# Shaping an antibody against a DUF4286 protein

The target is a DUF4286 domain-containing protein from Bacteroidota, possibly a single domain of it. Its site is mostly helical, with acidic glutamates beside aromatic and small nonpolar side chains.

Target sequence: MIVFNNTIKIDPFIEEAWLQWLIQEHIPEIMALGLFTEWKMFRLLEQDDTEGMTFVIQYFAPSLENYYQFTEEFAPALQRRSFDKWGDRFIAFRTIMEVVH

Starting antibody Fv: VH: QVQLVQSGAEVKKPGASVKVSCKASGYTFTDGGIHWVRQAPGQGLEWMGRILARSGFTKYAPRLQDRVTMTRDTSTSTVYMELSSLRSEDTAVYYCARKHPKSYEKGFGFAYWGQGTTVTVSS VL: DVVMTQSPLSLPVTLGQPASISCKSSQSLSPTALKLLTNWFQQRPGQSPRRLIYKLSDRDSGVPDRFSGSGSGTDFTLKISRVEAEDVGVYYCMQSLKGLPTFGQGTRLEIK

The predicted pose of the binder on its target:
């Protein structure tokens, strides 16, 4: 099981609209591809939130093949769409992890 | 402009192999995969498989997985499809195709197709 | 194991008349998946396939507005409001759930 982990610090000015868009549009579109089996969302605690909160969104793929198909065939379009909508008002850090237990 | 240019027509005997090339231009080659679709005379489109250009991961149609191999050469922006143990029913036009990877507004279907490569298998 | 079934397989039409092509999937998709993954292609005689419709209903570049796509659940339709001579060819629906493209059998459109 592969986890595509997205850590995002969001400008407080756009946070509410971004969360609504994320849950109602973006996550459903990613999941609709059928390459991931589930998703989870978290808020990081013990952070300096004065310049915005930090969220983590995880997508679970059954294999590296599913993950690489997502990143090579779909992610560039989805990332461009996100940038076109929100600009640089969020900071994203992306990691790939394997479930070990 | 995105272009997919395929190698020329081939005539083969049963039991031989064929290797068709698809040279990509007009985009960053590692920005997506190349799919292969064939069409036997008077028949519909059959998806054969795809190769992801950056990672090299392949996925093949189950009916062909024992006979098809796809490779890529990033230095020449070229994908190859090889079909082994040829039979007369492998006579077809072979197309390479790709999705539009960078524009959500242009969707995820096959926006770009090669010109096709006719492969004839005859005894 | 998605199967795409087109009807009719052969469609003779008088010039200037409407045409309708149906496609049915063996699996029902969510409205979001249906929009993202449903495509129509045209193949004119002797040519490579050309994408007509993507995202269920969006026309590709250079596709005339007489072409339209729609659908819900398992059923999808391509319509041509007024058939022209250049519309002769074979039309294919496609879906690509789980990264696996699946084509319908094709519908051959001819002028009577």
């Amino acid at each position: 099981m592969i986890v595509f982990n997205n850590t995002i610090k969001i400008d407080p000015f756009i946070e509410e609209a971004w969360l609504q868009w994320l849950i109602q549009e973006h996550i459903p579109e990613i999941m609709a591809l059928g390459l991931f089996t589930e998703w989870k969302m978290f808020r990081l605690l013990e952070q300096d939130d004065t310049e915005g909160m930090t969220f983590v969104i995880q997508y679970f793929a059954p294999s590296l093949e599913n993950y690489y198909q997502f990143t090579e065939e779909f992610a560039p379009a989805l990332q461009r769409r996100s940038f076109d909508k929100w600009g640089d008002r969020f900071i994203a850090f992306r990691t790939i992890m394997e479930v070990v237990h | 402009q995105v272009q997919l240019v395929q190698s020329g027509a081939e005539v083969k005997k049963p039991g031989a192999s064929v290797k068709v090339s698809c040279k990509a231009s007009g985009y960053t080659f590692t920005d997506g995969g190349i799919h292969w679709v064939r069409q036997a005379p008077g028949q519909g489109l059959e998806w054969m498989g795809r190769i992801l250009a950056r990672s090299g991961f392949t996925k093949y149609a189950p009916r062909l997985q024992d006979r098809v191999t796809m490779t890529r050469d990033t230095s020449t922006s070229t994908v190859y499809m090889e079909l082994s143990s040829l039979r007369s029913e492998d006579t077809a036009v072979y197309y390479c195709a790709r999705k539009h990877p960078k524009s959500y507004e242009k969707g995820f279907g096959f926006a770009y197709w090669g010109q096709g490569t006719t492969v004839t298998v005859s005894s | 194991d998605v199967v795409m079934t087109q009807s009719p397989l052969s469609l003779p039409v008088t010039l200037g008349q409407p045409a309708s092509i149906s496609c049915k999937s063996s699996q029902s998709l969510s409205p979001t998946a249906l929009k993202l993954l449903t495509n129509w292609f045209q193949q004119r005689p002797g040519q490579s396939p050309r994408r007509l419709i993507y995202k269920l209903s969006d026309r590709d570049s250079g596709v005339p507005d007489r072409f339209s796509g729609s659908g819900s659940g398992t059923d999808f339709t391509l319509k041509i409001s007024r058939v022209e001579a250049e519309d002769v060819g074979v039309y294919y629906c496609m879906q690509s759930l789980k990264g696996l493209p699946t084509f319908g059998q094709g519908t051959r459109l001819e002028i009577k």

Numbering is sequential along each chain. Every structure and binding effect here is a computed prediction, not a measurement. Each step mutates the best design so far, called the parent.

## Step 1

Heavy-chain Gly32, Arg54 and Ser55 hydrogen-bond to target Glu72, while heavy-chain Phe108 rests against target Phe74, Ala77 and Leu78. How would you characterise the outcome of Gly32Ala, Arg54Lys, Ser55Gly and Phe108Glu?

Prediction: Greatly impaired binding, and the parent stays. No reliable pose emerges. A charge in a nonpolar patch and the loss of serine's hydroxyl are both plausible costs.

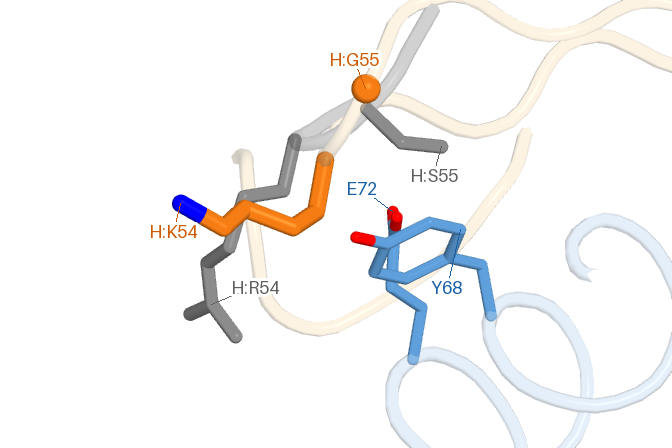
Heavy-chain Arg54Lys and Ser55Gly are overlaid on the parent's pose, with old side chains gray, new ones orange, and target Tyr68 and Glu72 blue. Dashes in these pictures mark polar contacts in a single prediction; the discussion ignores those that don't recur across predictions.

## Step 2

Heavy-chain Ser55 touches target Tyr68 besides bonding to Glu72. Light-chain Lys98 meets target Gly34 and bonds backbone to backbone with Leu33. What do Ser55Arg and Lys98Asn do to binding?

Prediction: They leave it about unchanged and are not kept. Arginine retains the Tyr68 contact but loses the Glu72 bonds. Asparagine preserves lysine's contacts, probably because they depend mainly on backbone.

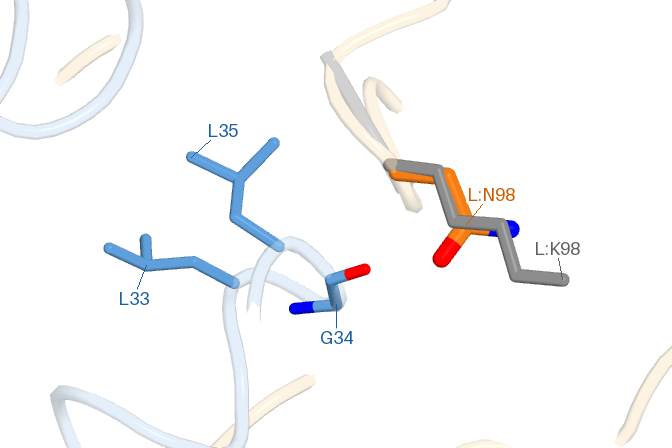
Light-chain Lys98Asn appears beside target Leu33, Gly34 and Leu35.

## Step 3

Heavy-chain Ser103 grazes target Ala77, and the backbone of light-chain Gly99 bonds to target Gln69. After Ser103Tyr and Gly99Ala, how well does the antibody bind?

Prediction: Probably far less well, so neither is kept. The model cannot place the antibody confidently. Tyrosine may crowd the helix, or alanine may distort a turn that needs glycine.

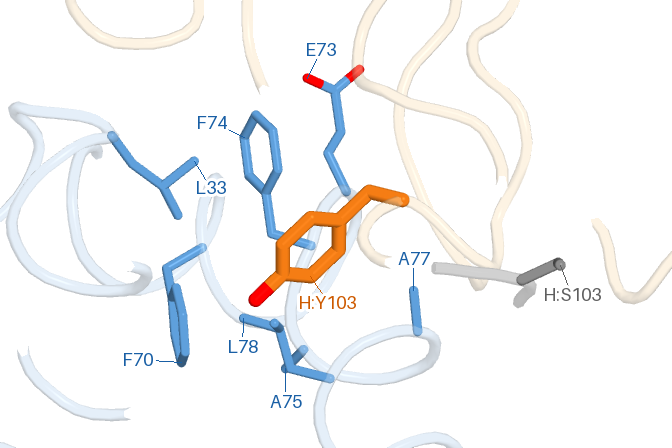
Heavy-chain Ser103Tyr is overlaid on the parent's pose near target Phe74, Ala77 and Leu78.

## Step 4

Heavy-chain Leu52, in CDR-H2, nestles among target Tyr68, Gln69, Glu72 and Glu73. Heavy-chain Phe108 covers the patch around target Phe74. What is the outcome of Leu52Lys with Phe108Tyr?

Prediction: Greatly impaired binding, and the parent stands. The pose is uncertain. Despite the nearby glutamates, lysine may replace leucine's packing poorly, and tyrosine may bury an unpartnered hydroxyl.

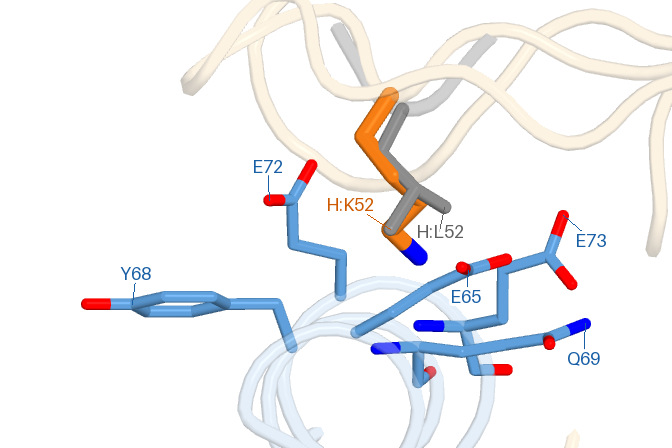
Heavy-chain Leu52Lys is overlaid on the parent's pose near target Tyr68, Gln69, Glu72 and Glu73.

## Step 5

Heavy-chain Leu52 and Ser55 both contact target Tyr68 and Glu72. What do Leu52Val and Ser55Arg do to binding?

Prediction: They impair it severely and are dropped. No dependable complex emerges. Since Ser55Arg is tolerated in step 2, suspicion falls on valine, which may be too short to fill leucine's space.

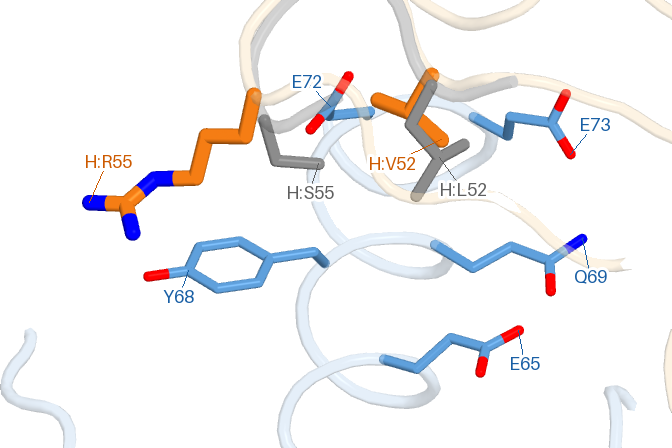
Heavy-chain Leu52Val and Ser55Arg are overlaid on the parent's pose near target Tyr68 and Glu72.

## Step 6

Heavy-chain Arg50 forms a salt bridge with target Glu65 and bonds to Gln69. Heavy-chain Tyr104 hydrogen-bonds to target Glu29 and Arg81 and lies against Ala77 and Leu78. After Arg50Tyr and Tyr104Asp, how well does the antibody bind?

Prediction: Probably far less well, so the parent remains. The new contacts are uncertain, but tyrosine cannot form the salt bridge, and aspartate may be repelled by Glu29.

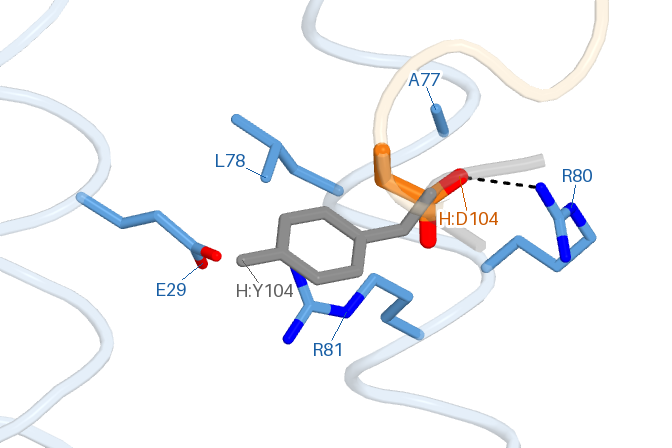
Heavy-chain Tyr104Asp appears with target Glu29, Leu78 and Arg81.

## Step 7

Heavy-chain Gly32, in CDR-H1, bonds to the backbone of target Glu72, a residue that heavy-chain Leu52 also touches. How would you characterise Gly32Ile with Leu52Gly?

Prediction: Greatly impaired binding, and both are discarded. Without a trustworthy pose, we can only infer that isoleucine crowds a close approach or that glycine leaves a cavity.

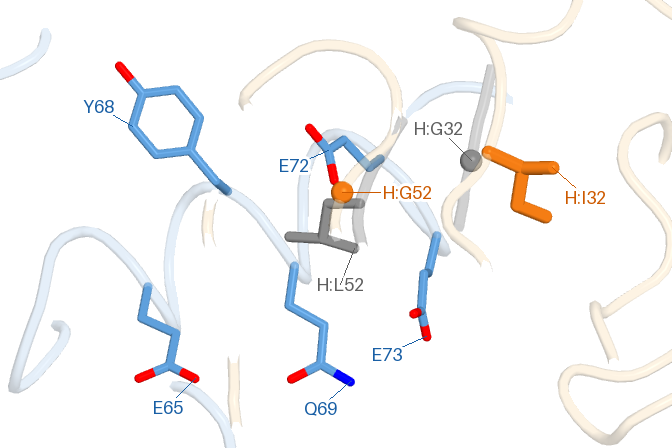
Heavy-chain Leu52Gly and Gly32Ile appear with target Tyr68, Gln69, Glu72 and Glu73.

## Step 8

Light-chain Leu36 leans on target Glu29, while light-chain Leu97 brushes target Ala32, Leu33 and Gly34. What do Leu36Ile and Leu97Asn do to binding?

Prediction: They impair it severely, so the parent stays. The placement is unreliable, and such modest contacts hardly explain the loss. These leucines may help shape their loops.

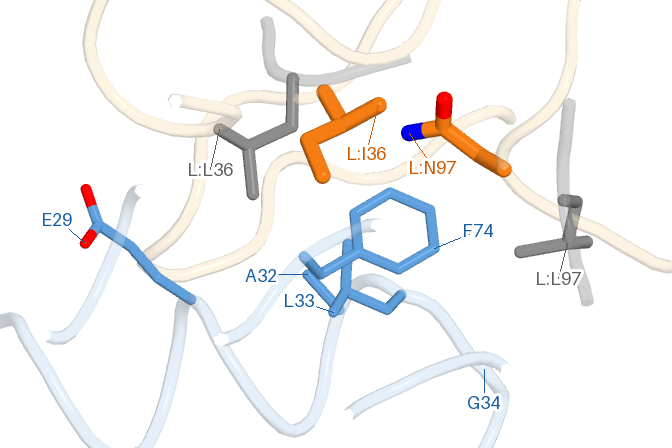
Light-chain Leu36Ile and Leu97Asn are overlaid on the parent's pose near target Glu29, Ala32 and Leu33.

## Step 9

Heavy-chain Ser55 bonds to target Glu72, heavy-chain Pro101 skims target Pro76, and heavy-chain Phe108 meets target Phe74. Light-chain Ala33 touches target Ala32. After Ser55Arg, Pro101Ser, Phe108Tyr and Ala33Val, how well does the antibody bind?

Prediction: Probably far less well, and none is kept. No convincing pose emerges. Phe108Tyr recurs from step 4, making it a suspect, though it is never tested alone.

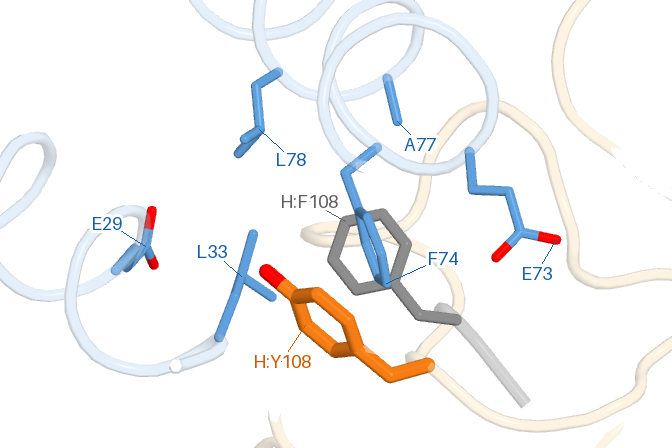
Heavy-chain Phe108Tyr is overlaid on the parent's pose near target Phe74, Ala77 and Leu78.

## Step 10

Heavy-chain Phe57 lies across target Leu64, Glu65 and Tyr68, while heavy-chain Ser103 just reaches target Ala77. What is the outcome of Phe57Ser with Ser103Asp?

Prediction: Improved binding, and this becomes the parent. Serine keeps only the Tyr68 contact, and aspartate still grazes Ala77. Heavy-chain Arg50 trades its salt bridge for a bond to the backbone of target Glu65. Heavy-chain Pro101 now meets target Glu73, and light-chain Leu37 meets target Phe74. The interface may settle more comfortably, though neither mutation can claim the credit alone.

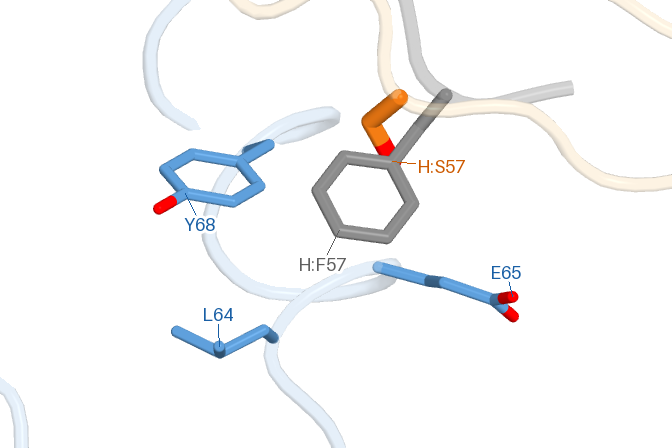
Heavy-chain Phe57Ser appears beside target Leu64, Glu65 and Tyr68.

## Step 11

The backbone of heavy-chain Ala53 bonds to target Glu72. In heavy-chain CDR-H3, Lys99 forms a salt bridge with target Glu73, Pro101 touches that glutamate and bonds to target Ala77, and Lys102 meets target Pro76. What do Ala53Leu, Lys99Tyr, Pro101Ala and Lys102Tyr do to binding?

Prediction: They enhance it, and all are carried forward. On the heavy chain, Leu53 keeps the backbone bond, Tyr99 lies against target Glu73 and Phe74, Ala101 only brushes target Ala77, and Tyr102 makes no lasting contact. Heavy-chain Arg50 regains its salt bridge, and light-chain Gly99 its bond to target Gln69. Aromatic packing may outweigh lysine's lost charge pair, but the effects are not separated.

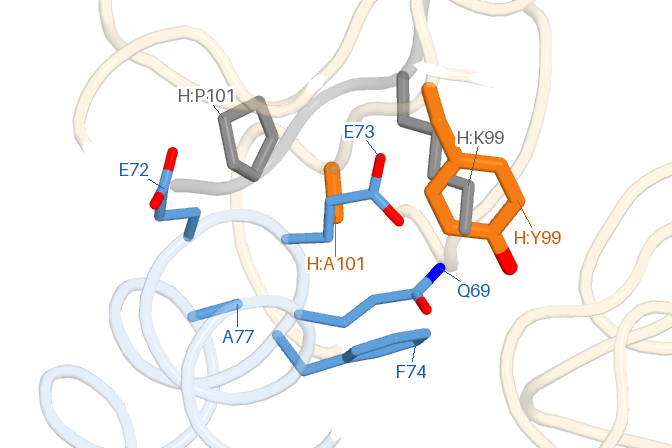
Heavy-chain Pro101Ala and Lys99Tyr appear with target Glu73, Phe74 and Ala77.

## Step 12

Heavy-chain Gly33 skims target Glu73, and light-chain Lys98 holds target Leu33 and Gly34. After Gly33Pro and Lys98Asn, how well does the antibody bind?

Prediction: Probably far less well, so the parent stands. Asparagine again keeps lysine's contacts. Proline presses on Glu73 and heavy-chain Tyr102 reaches target Pro76, but heavy-chain Gly32 loses its bond to target Glu72, and heavy-chain Leu52 loses Glu73. Given step 2, the likelier cause is proline bending CDR-H1.

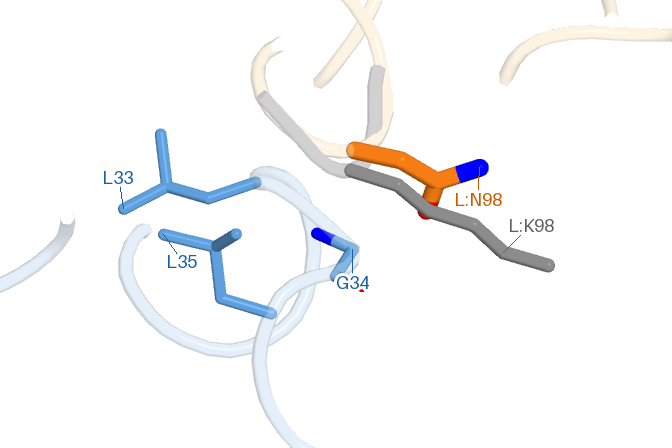
Light-chain Lys98Asn is shown with target Leu33, Gly34 and Leu35.

## Step 13

Heavy-chain Asp31 grazes target Glu72, to which heavy-chain Gly32 bonds. Light-chain Thr32 rests on target Glu29 and Ala32, and light-chain Leu97 brushes the target around Leu33. How would you characterise Asp31His, Gly32Asn, Thr32Trp and Leu97Asp together?

Prediction: Greatly impaired binding, and all are dropped. Asparagine keeps the backbone bond, tryptophan meets target Pro28 and Glu29, and histidine and aspartate make no stable contact. Light-chain Lys98 loses its bond to target Leu33, suggesting that the light-chain edge is displaced.

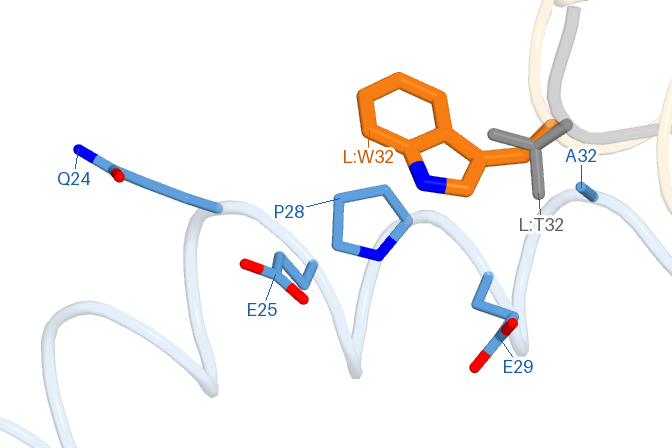
Light-chain Thr32Trp appears near target Pro28, Glu29 and Ala32.

## Step 14

Heavy-chain His100 and Ala111, both in CDR-H3, have no consistent contact with the target. What do His100Tyr and Ala111Asp do to binding?

Prediction: They enhance it, giving a new parent. Tyrosine rests against target Pro76, aspartate makes no steady contact, and heavy-chain Arg50 loses its salt bridge. Aromatic rings pack well against proline, which may explain the gain, although aspartate could act through loop shape.

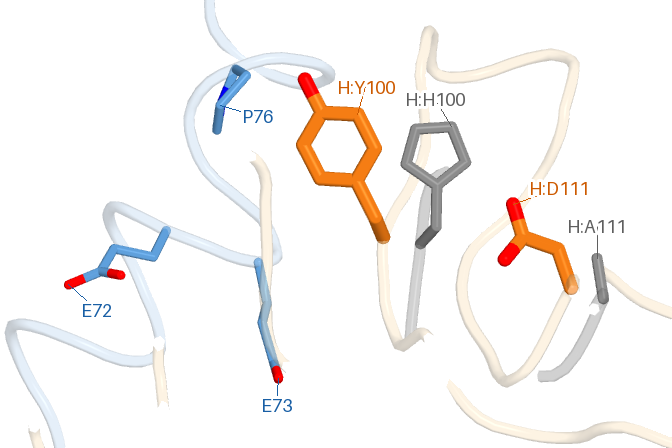
Heavy-chain His100Tyr and Ala111Asp appear with target Glu72, Glu73 and Pro76.

## Step 15

Heavy-chain Gly33 just reaches target Glu73, part of the helical patch under heavy-chain Leu52. After Gly33Lys and Leu52Asn, how well does the antibody bind?

Prediction: Probably far less well, and neither is kept. The model finds no secure arrangement. Lysine may lack room, and polar asparagine probably cannot reproduce leucine's fit.

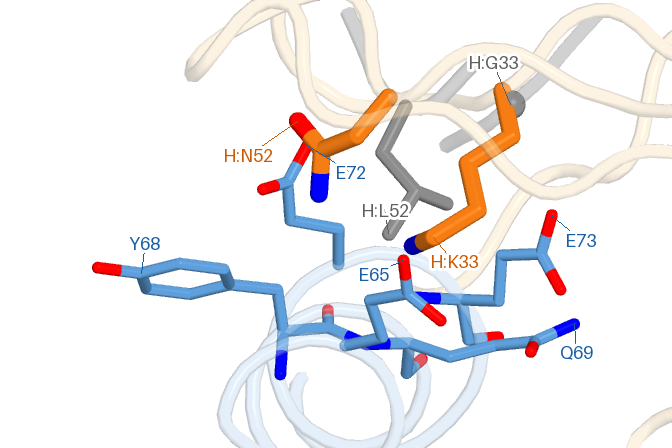
Heavy-chain Leu52Asn and Gly33Lys are overlaid on the parent's pose near target Tyr68, Glu72 and Glu73.

## Step 16

Heavy-chain Leu52 and Ser55 grip the target around Tyr68 and Glu72. Heavy-chain Asp31 skims target Glu72, and heavy-chain Asp103 grazes target Ala77 and Arg80. What is the outcome of Asp31Tyr, Leu52Val, Ser55Leu and Asp103Tyr?

Prediction: Greatly impaired binding, so the parent remains. The pose is unresolved. Valine at 52 and tyrosine at 103 each accompany earlier losses, and leucine lacks serine's hydroxyl, so several causes are possible.

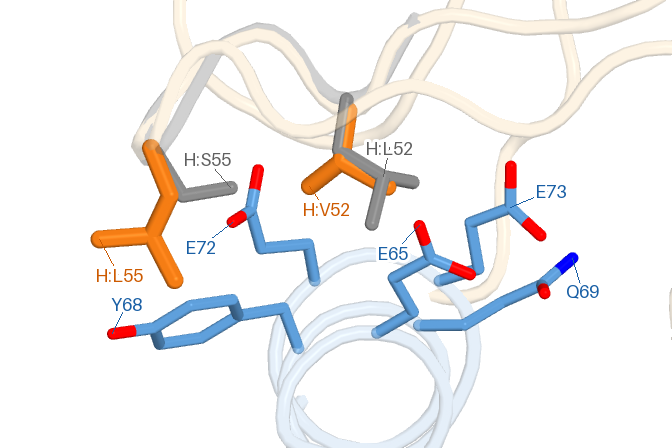
Heavy-chain Leu52Val and Ser55Leu are overlaid on the parent's pose near target Tyr68 and Glu72.

## Step 17

Heavy-chain Gly32 and light-chain Lys98 bond backbone to backbone with target Glu72 and Leu33, respectively. What do Gly32Leu and Lys98Arg do to binding?

Prediction: They impair it severely and are discarded. Arginine preserves lysine's contacts, but leucine disengages. Heavy-chain Leu53, Tyr100 and Tyr104 lose their respective interactions with target Glu72, Pro76 and Leu78, while heavy-chain Ala101 and Tyr102 pick up target Phe74 and Arg80. Leucine's bulk probably shifts the heavy-chain loops.

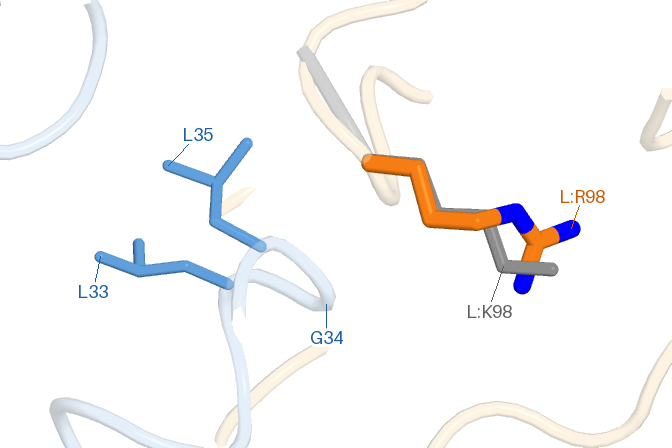
Light-chain Lys98Arg appears beside target Leu33, Gly34 and Leu35.

## What does this target want?

The best design comes from step 14 and is predicted to bind far better than the start, with a confidently modelled interface. It carries heavy-chain Ala53Leu, Phe57Ser, Lys99Tyr, His100Tyr, Pro101Ala, Lys102Tyr, Ser103Asp and Ala111Asp.

Final sequence: VH: QVQLVQSGAEVKKPGASVKVSCKASGYTFTDGGIHWVRQAPGQGLEWMGRILLRSGSTKYAPRLQDRVTMTRDTSTSTVYMELSSLRSEDTAVYYCARYYAYDYEKGFGFDYWGQGTTVTVSS VL: DVVMTQSPLSLPVTLGQPASISCKSSQSLSPTALKLLTNWFQQRPGQSPRRLIYKLSDRDSGVPDRFSGSGSGTDFTLKISRVEAEDVGVYYCMQSLKGLPTFGQGTRLEIK

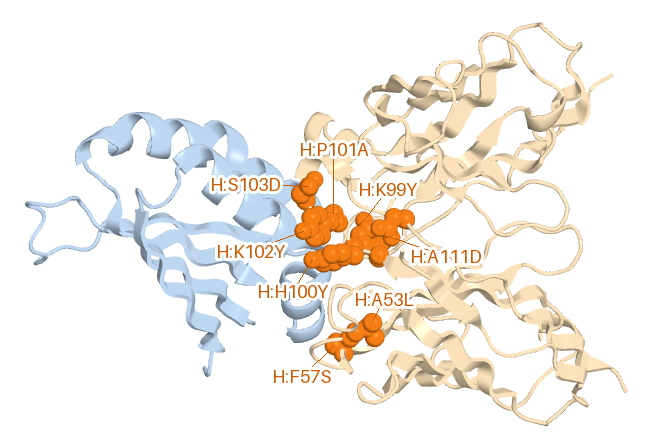
The final complex shows the target in pale blue, the antibody in pale orange and the mutated side chains as orange spheres.

The predictions favor surrounding target Glu72 with hydrogen bonds, from the backbone at heavy-chain positions 32, 53, 54 and 55 and from the hydroxyl of Ser55, although that serine appears replaceable. They favor glycine at heavy-chain 32 and 33 and leucine at 52. Every variant altering any of these three fares far worse, though always with other mutations present. Nearby, heavy-chain His35 and Arg50 bond to target Glu73 and Gln69.

Across the target's nonpolar stretch from Phe74 to Leu78, they favor aromatic rings: heavy-chain Tyr99, Tyr100, Tyr104 and Phe108, with Tyr104 also bonding to target Glu29 and Arg81. A small residue suffices at heavy-chain 57, and salt bridges to target Glu65 and Glu73 appear dispensable.

They also favor preserving the light-chain edge, where Thr32, Leu36 and Leu37 supply packing and Lys98 and Gly99 supply backbone bonds. On this evidence, avoid bulk at the heavy-chain CDR-H1 glycines, shorter or polar replacements for heavy-chain Leu52, and added polarity at heavy-chain Phe108 or light-chain Leu97.